# Fitting a helical minibinder to a DUF732 domain

How do you grip a surface that mixes exposed tryptophan, methionine and leucine with amides, charges and bare backbone? Greasy groups need cover, while polar groups need partners to replace water. That was the problem posed by this DUF732 domain-containing protein from Frankiaceae.

Target: MPASPTADSGDAADTGDAADTSTYVSQFRRQFPDLAEGKTDAQILSDGEADCSDMAASWKMVTPSMGQRYSLGSSTADQAVLYNIALLDMFALCPAR

Starting 80-residue binder: EISKEIEEYLEEIIEALKKEDVDKVTVEFFDKIFEMIERDLKELGLDSDASKMKLMKEVGVRFYIALMEIRREKRLKALQ

Every structure and outcome here was computed, and none was measured in an assay. The binder approached with its second and third helices, and a script made each variant from the current lead. Residues are the binder's unless assigned to the target.

## M53F/K54R

In helix 3, M53 rested on target W59, while K54 had no steady partner. For this variant, predicted affinity stayed about level with the start. F53 still met that tryptophan and R54 found nothing lasting, so the interface changed little.

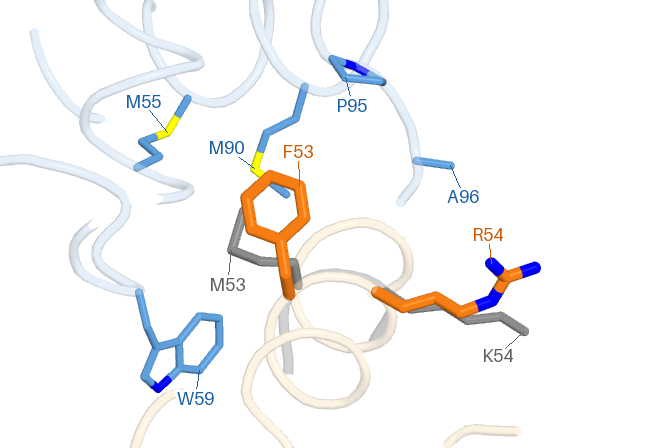
M53F/K54R near target M55, W59 and M90, with old side chains gray, new ones orange and target residues blue. These views use one predicted model apiece and draw its polar contacts as dashes; the discussion ignores those that don't recur across predictions.

## D23E/F63M/L67I

D23, in helix 2, lay against target A77 and A80; in helix 3, F63 covered target L87 and L67 grazed target N84. This variant's computed affinity probably stayed level. E23 kept only target A80, and M63 and I67 merely brushed target L87. A new hydrogen bond from K57 to target C94's backbone may have compensated.

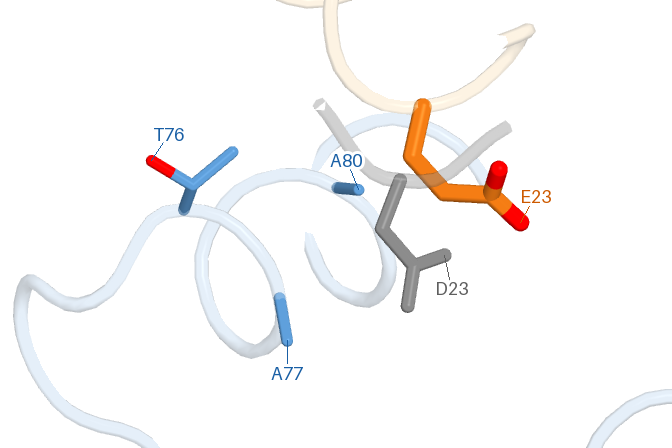
D23E beside target T76, A77 and A80.

## F34M/K57I/G60D

F34, in helix 2, contacted target W59 and M61, K57 met target M90, and G60 skimmed target L87. These substitutions were predicted to weaken binding. No reliable pose emerged; a carboxylate beside leucine was one plausible cost.

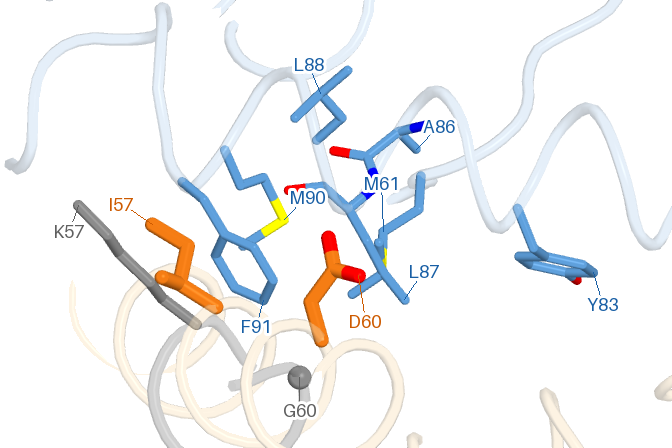
G60D and K57I, overlaid on the earlier pose, near target L87, M90 and F91.

## D23G/M56F/K57M/F63W

D23 touched target A77 and A80, M56 target W59, M61 and M90, K57 target M90, and F63 target L87. Here the changes sharply lowered predicted binding. Docking became uncertain, perhaps because larger rings crowded the interface.

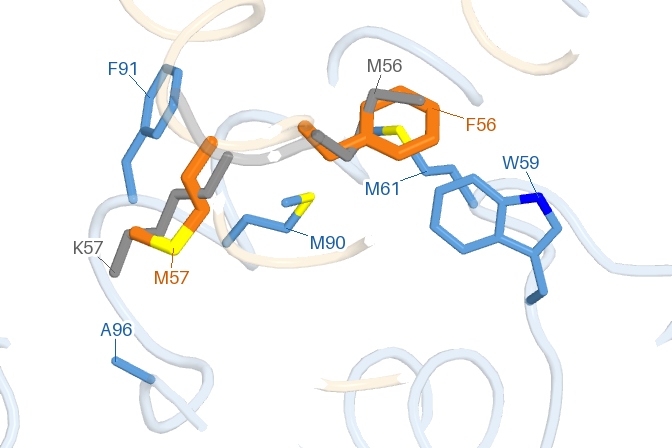
K57M and M56F, overlaid on the earlier pose, near target W59, M61 and M90.

## E38V/F63H/Y64F

E38 grazed target W59, F63 covered target L87, and Y64 hydrogen-bonded to target Q27 and Q31 while contacting target F91. Predicted affinity fell steeply. The model could not place this binder confidently; losing the tyrosine hydroxyl may have contributed.

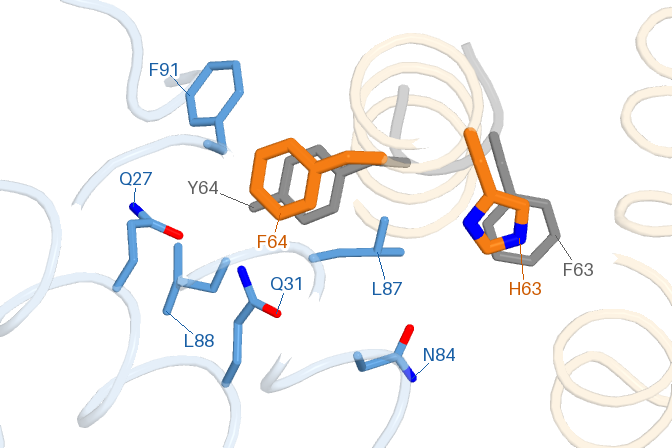
Y64F and F63H near target Q27, Q31, L87 and F91.

## D49N/M53F

D49, in helix 3, lacked a steady partner, and M53 leaned on target W59. This variant's computed affinity rose far above the start, making it the current lead. N49 hydrogen-bonded to target A57's backbone, and F53 spread across target M55, A56, W59, M90 and C94. Since M53F had brought no gain alongside K54R, the amide perhaps helped seat the ring.

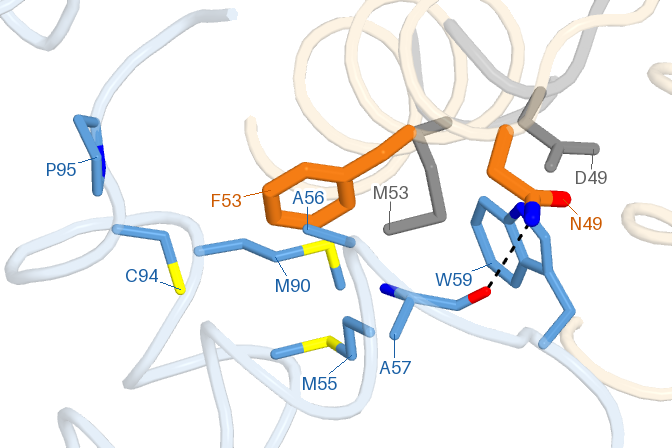
M53F/D49N among target M55, A56, A57, W59, M90 and C94.

## F34P/M56L

F34 and M56 both contacted target W59, with M56 also reaching target M90. The pair was predicted to weaken binding greatly. Those contacts survived and L56 added target M61, so contacts did not explain the drop. Proline, lacking a backbone NH, may have strained helix 2.

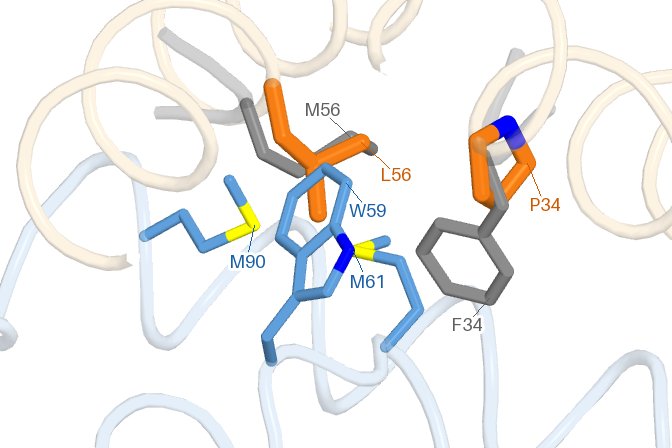
M56L and F34P beside target W59, M61 and M90.

## T26V/F30L

In helix 2, T26 brushed target Y83 and L87, while F30 covered both and target M90. Here the substitutions lowered modelled binding sharply. V26 met target Y83 and L30 met target M61 and Y83, but both L30 and F53 lacked contact with target M90, suggesting looser packing.

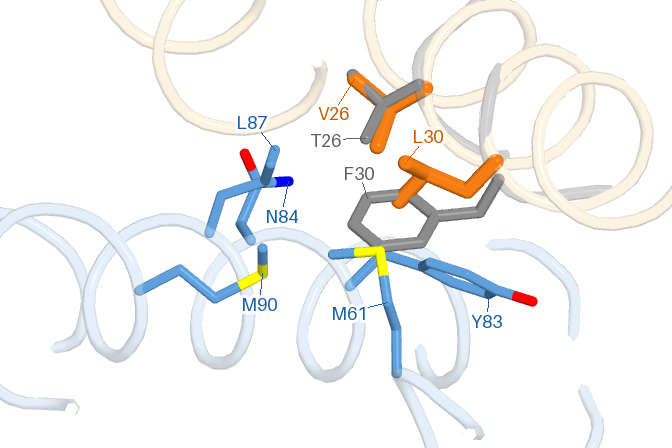
F30L and T26V near target M61, Y83, L87 and M90.

## F34P/K52E/M56L

All three original residues touched target W59, and M56 also touched target M90. Predicted affinity fell a long way. None of the replacements held the tryptophan, L56 shifted to target M61, and N49 lost its hydrogen bond. Proline was again a suspect.

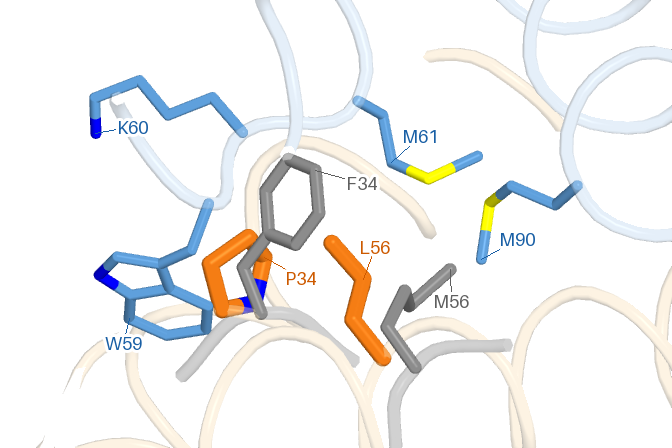
M56L and F34P near target W59, K60, M61 and M90.

## F34P/K54R/M56L

F34 lay on target W59, M56 on target W59 and M90, and K54 was unpartnered. Computed affinity sank far below the current lead. P34 and L56 kept those contacts and R54 grazed target R97, but N49's hydrogen bond and F53's contact with target A56 disappeared, consistent with a distorted fit.

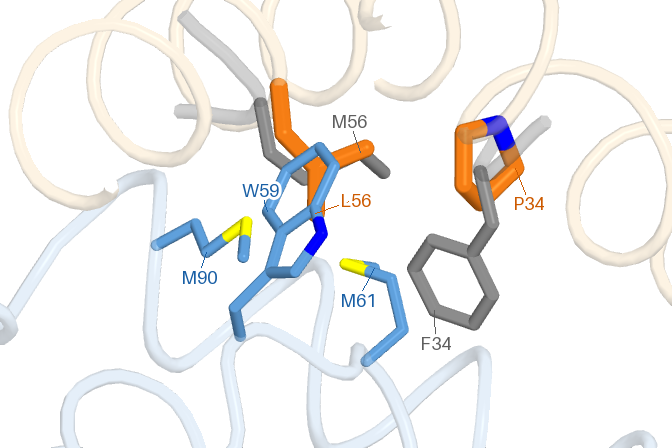
M56L and F34P by target W59, M61 and M90.

## F30M/F34D/V61K/Y64V

F30 covered target Y83, L87 and M90, F34 target W59, and V61 target F91; Y64 hydrogen-bonded to target Q31 and contacted target L87, L88 and F91. This set was predicted to weaken binding severely. M30 traded target M90 for M61, K61 stayed on target F91, D34 hardly reached the target, and V64 retained only target L87. Stripping away aromatic surface probably cost packing.

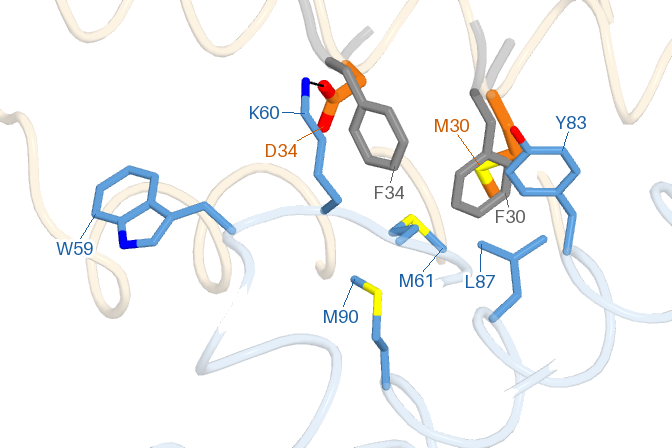
F30M and F34D near target W59, K60, Y83 and L87.

## F30L/K54R/R75A

F30 spanned target Y83, L87 and M90; K54 and R75, in helix 3, had no lasting contacts. Here predicted binding dropped heavily. No dependable pose remained. Leucine, the only change at a contact, probably filled this version of the interface poorly.

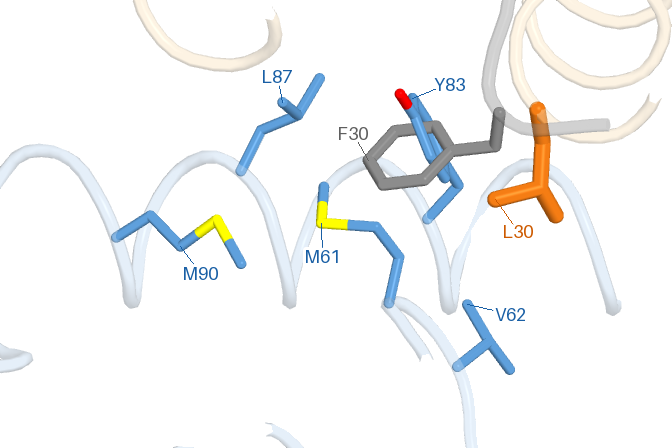
F30L near target M61, Y83, L87 and M90.

## F30L/M56L

F30 and M56 shared target M90, the former also covering target Y83 and L87, the latter target W59. Predicted affinity fell sharply. The pose was unresolved, and two shorter side chains may have left gaps.

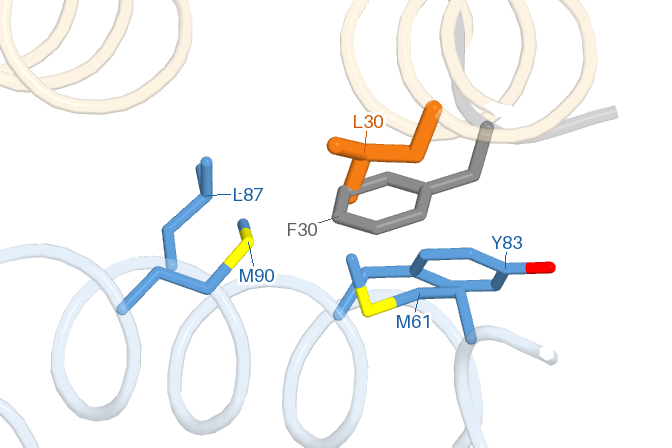
F30L beside target M61, Y83, L87 and M90.

## F30L/K52E/M56L

The same two substitutions came with a charge reversal at K52, which had rested on target W59. Computed affinity rose far above the current lead, which this variant replaced. L30 met target W59, Y83 and L87, and L56 held target W59 and M90. D23 gained a hydrogen bond to target N84, D31 packed against target Y83, and E38 formed a salt bridge with target K60.

Only K52E separated this variant from the previous one, yet E52 had no steady contact. Removing lysine may have freed room around the tryptophan or eased repulsion with target K60, though it had not rescued the F34P/M56L combination.

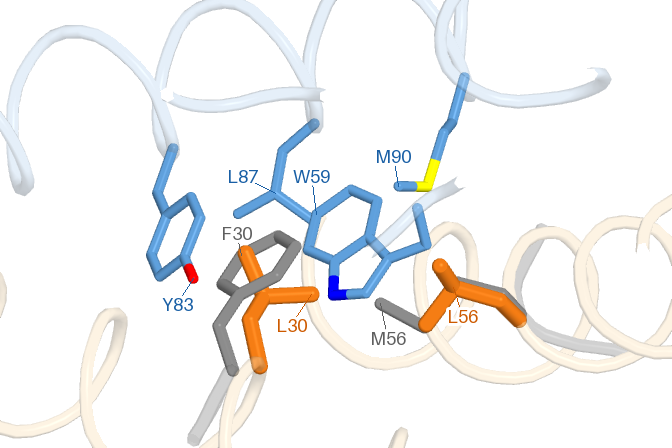
F30L and M56L among target W59, Y83, L87 and M90.

## E1Q/A50E/K54R/R72F

A50, in helix 3, grazed target A56; E1, K54 and R72 had no steady partners. These substitutions were predicted to strengthen binding, and all were carried forward. E50 still skimmed target A56, R54 brushed target A96 and R97, and Q1 and F72 stayed unengaged. K57 gained a hydrogen bond to target A96's backbone, suggesting an indirect benefit that no single substitution could claim.

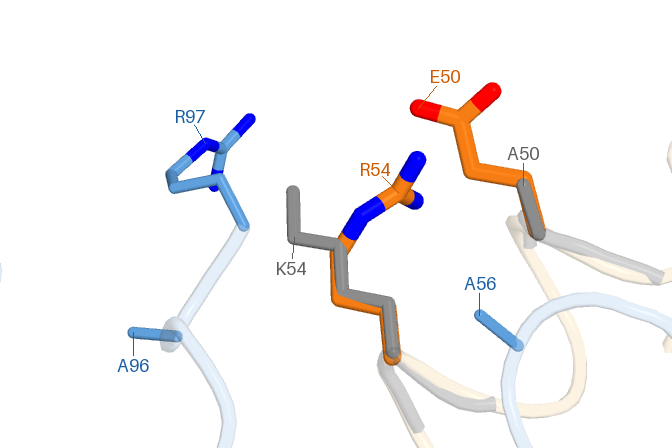
K54R and A50E near target A56, A96 and R97.

## F34Y/N49D

F34 contacted target W59 and K60, and N49 hydrogen-bonded to target A57's backbone. Here modelled binding held about steady, leaving the current lead in place. Y34 preserved the ring's contacts. D49 still touched target A57 without the hydrogen bond, and K57 lost its bond to target A96, so neither bond appeared essential by then.

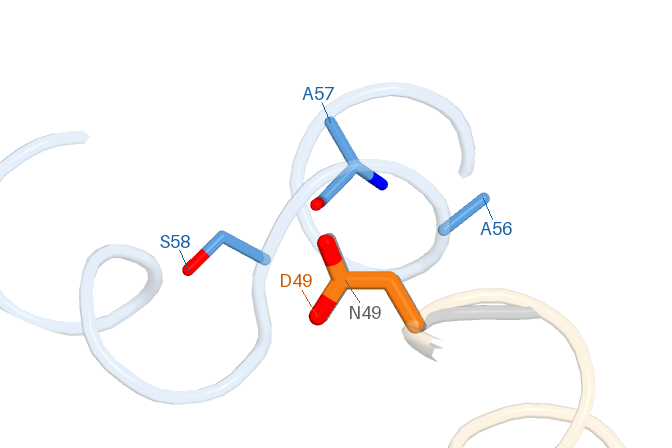
N49D beside target A56, A57 and S58.

## D31E/E38S/F53L/K57M

D31 hydrogen-bonded to target Y83, E38 paired with target K60, F53 covered target M55, A56, M90 and C94, and K57 bonded to the backbone of target P95 and A96. Predicted affinity fell steeply. No convincing pose survived, plausibly because two charged anchors and a ring vanished together.

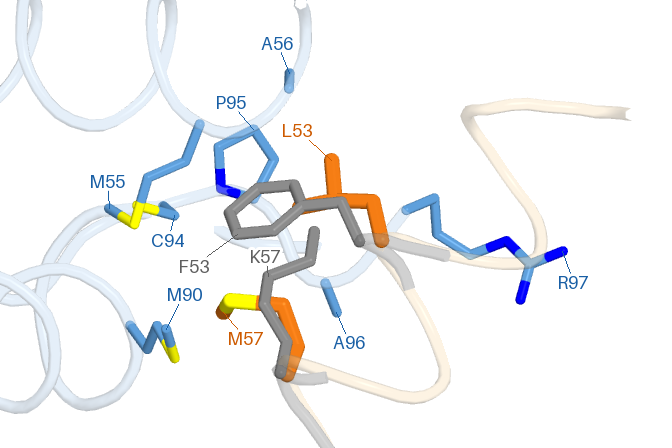
K57M and F53L, overlaid on the earlier pose, near target M55, M90, P95 and A96.

## D23G/L30A/E38L/R71M

D23 hydrogen-bonded to target N84, L30 covered target W59, Y83 and L87, E38 paired with target K60, and R71 bonded to target Q31 and N84. Computed affinity sank far below the current lead. The binder could not be positioned reliably. Alanine probably left a cavity, while the other replacements could not make those polar bonds.

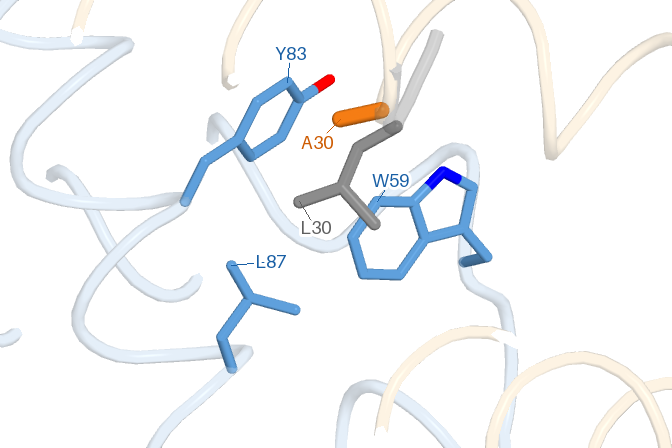
L30A, overlaid on the earlier pose, near target W59, Y83 and L87.

## What this target wanted

The best design combined D49N/M53F, F30L/K52E/M56L and E1Q/A50E/K54R/R72F. It had a confidently modelled interface and was predicted to bind far better than the start.

Final binder: QISKEIEEYLEEIIEALKKEDVDKVTVEFLDKIFEMIERDLKELGLDSNESEFRLLKEVGVRFYIALMEIRFEKRLKALQ

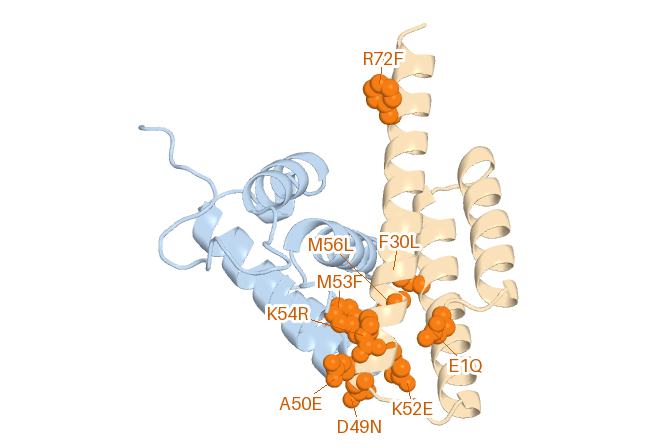
The final complex, with the target pale blue, the binder pale orange and substituted side chains as orange spheres.

The predictions favored a hydrophobic core: an aromatic ring at 34 on target W59, phenylalanine at 53 over target M55, M90 and C94, and leucines at 30 and 56, provided glutamate replaced K52. V27, V61, F63, Y64 and I65 extended that cover across target Y83, L87 and F91.

Around the core, they favored polar partners: D23 for target N84, D31 for target Y83, E38 for target K60, Y64 and R71 for target Q31, and N49 and K57 for exposed target backbone, though aspartate was later tolerated at 49.

They disfavored variants with proline at 34, small or charged replacements in the core, or several polar anchors removed at once. Because substitutions came in groups, these preferences applied most securely to combinations.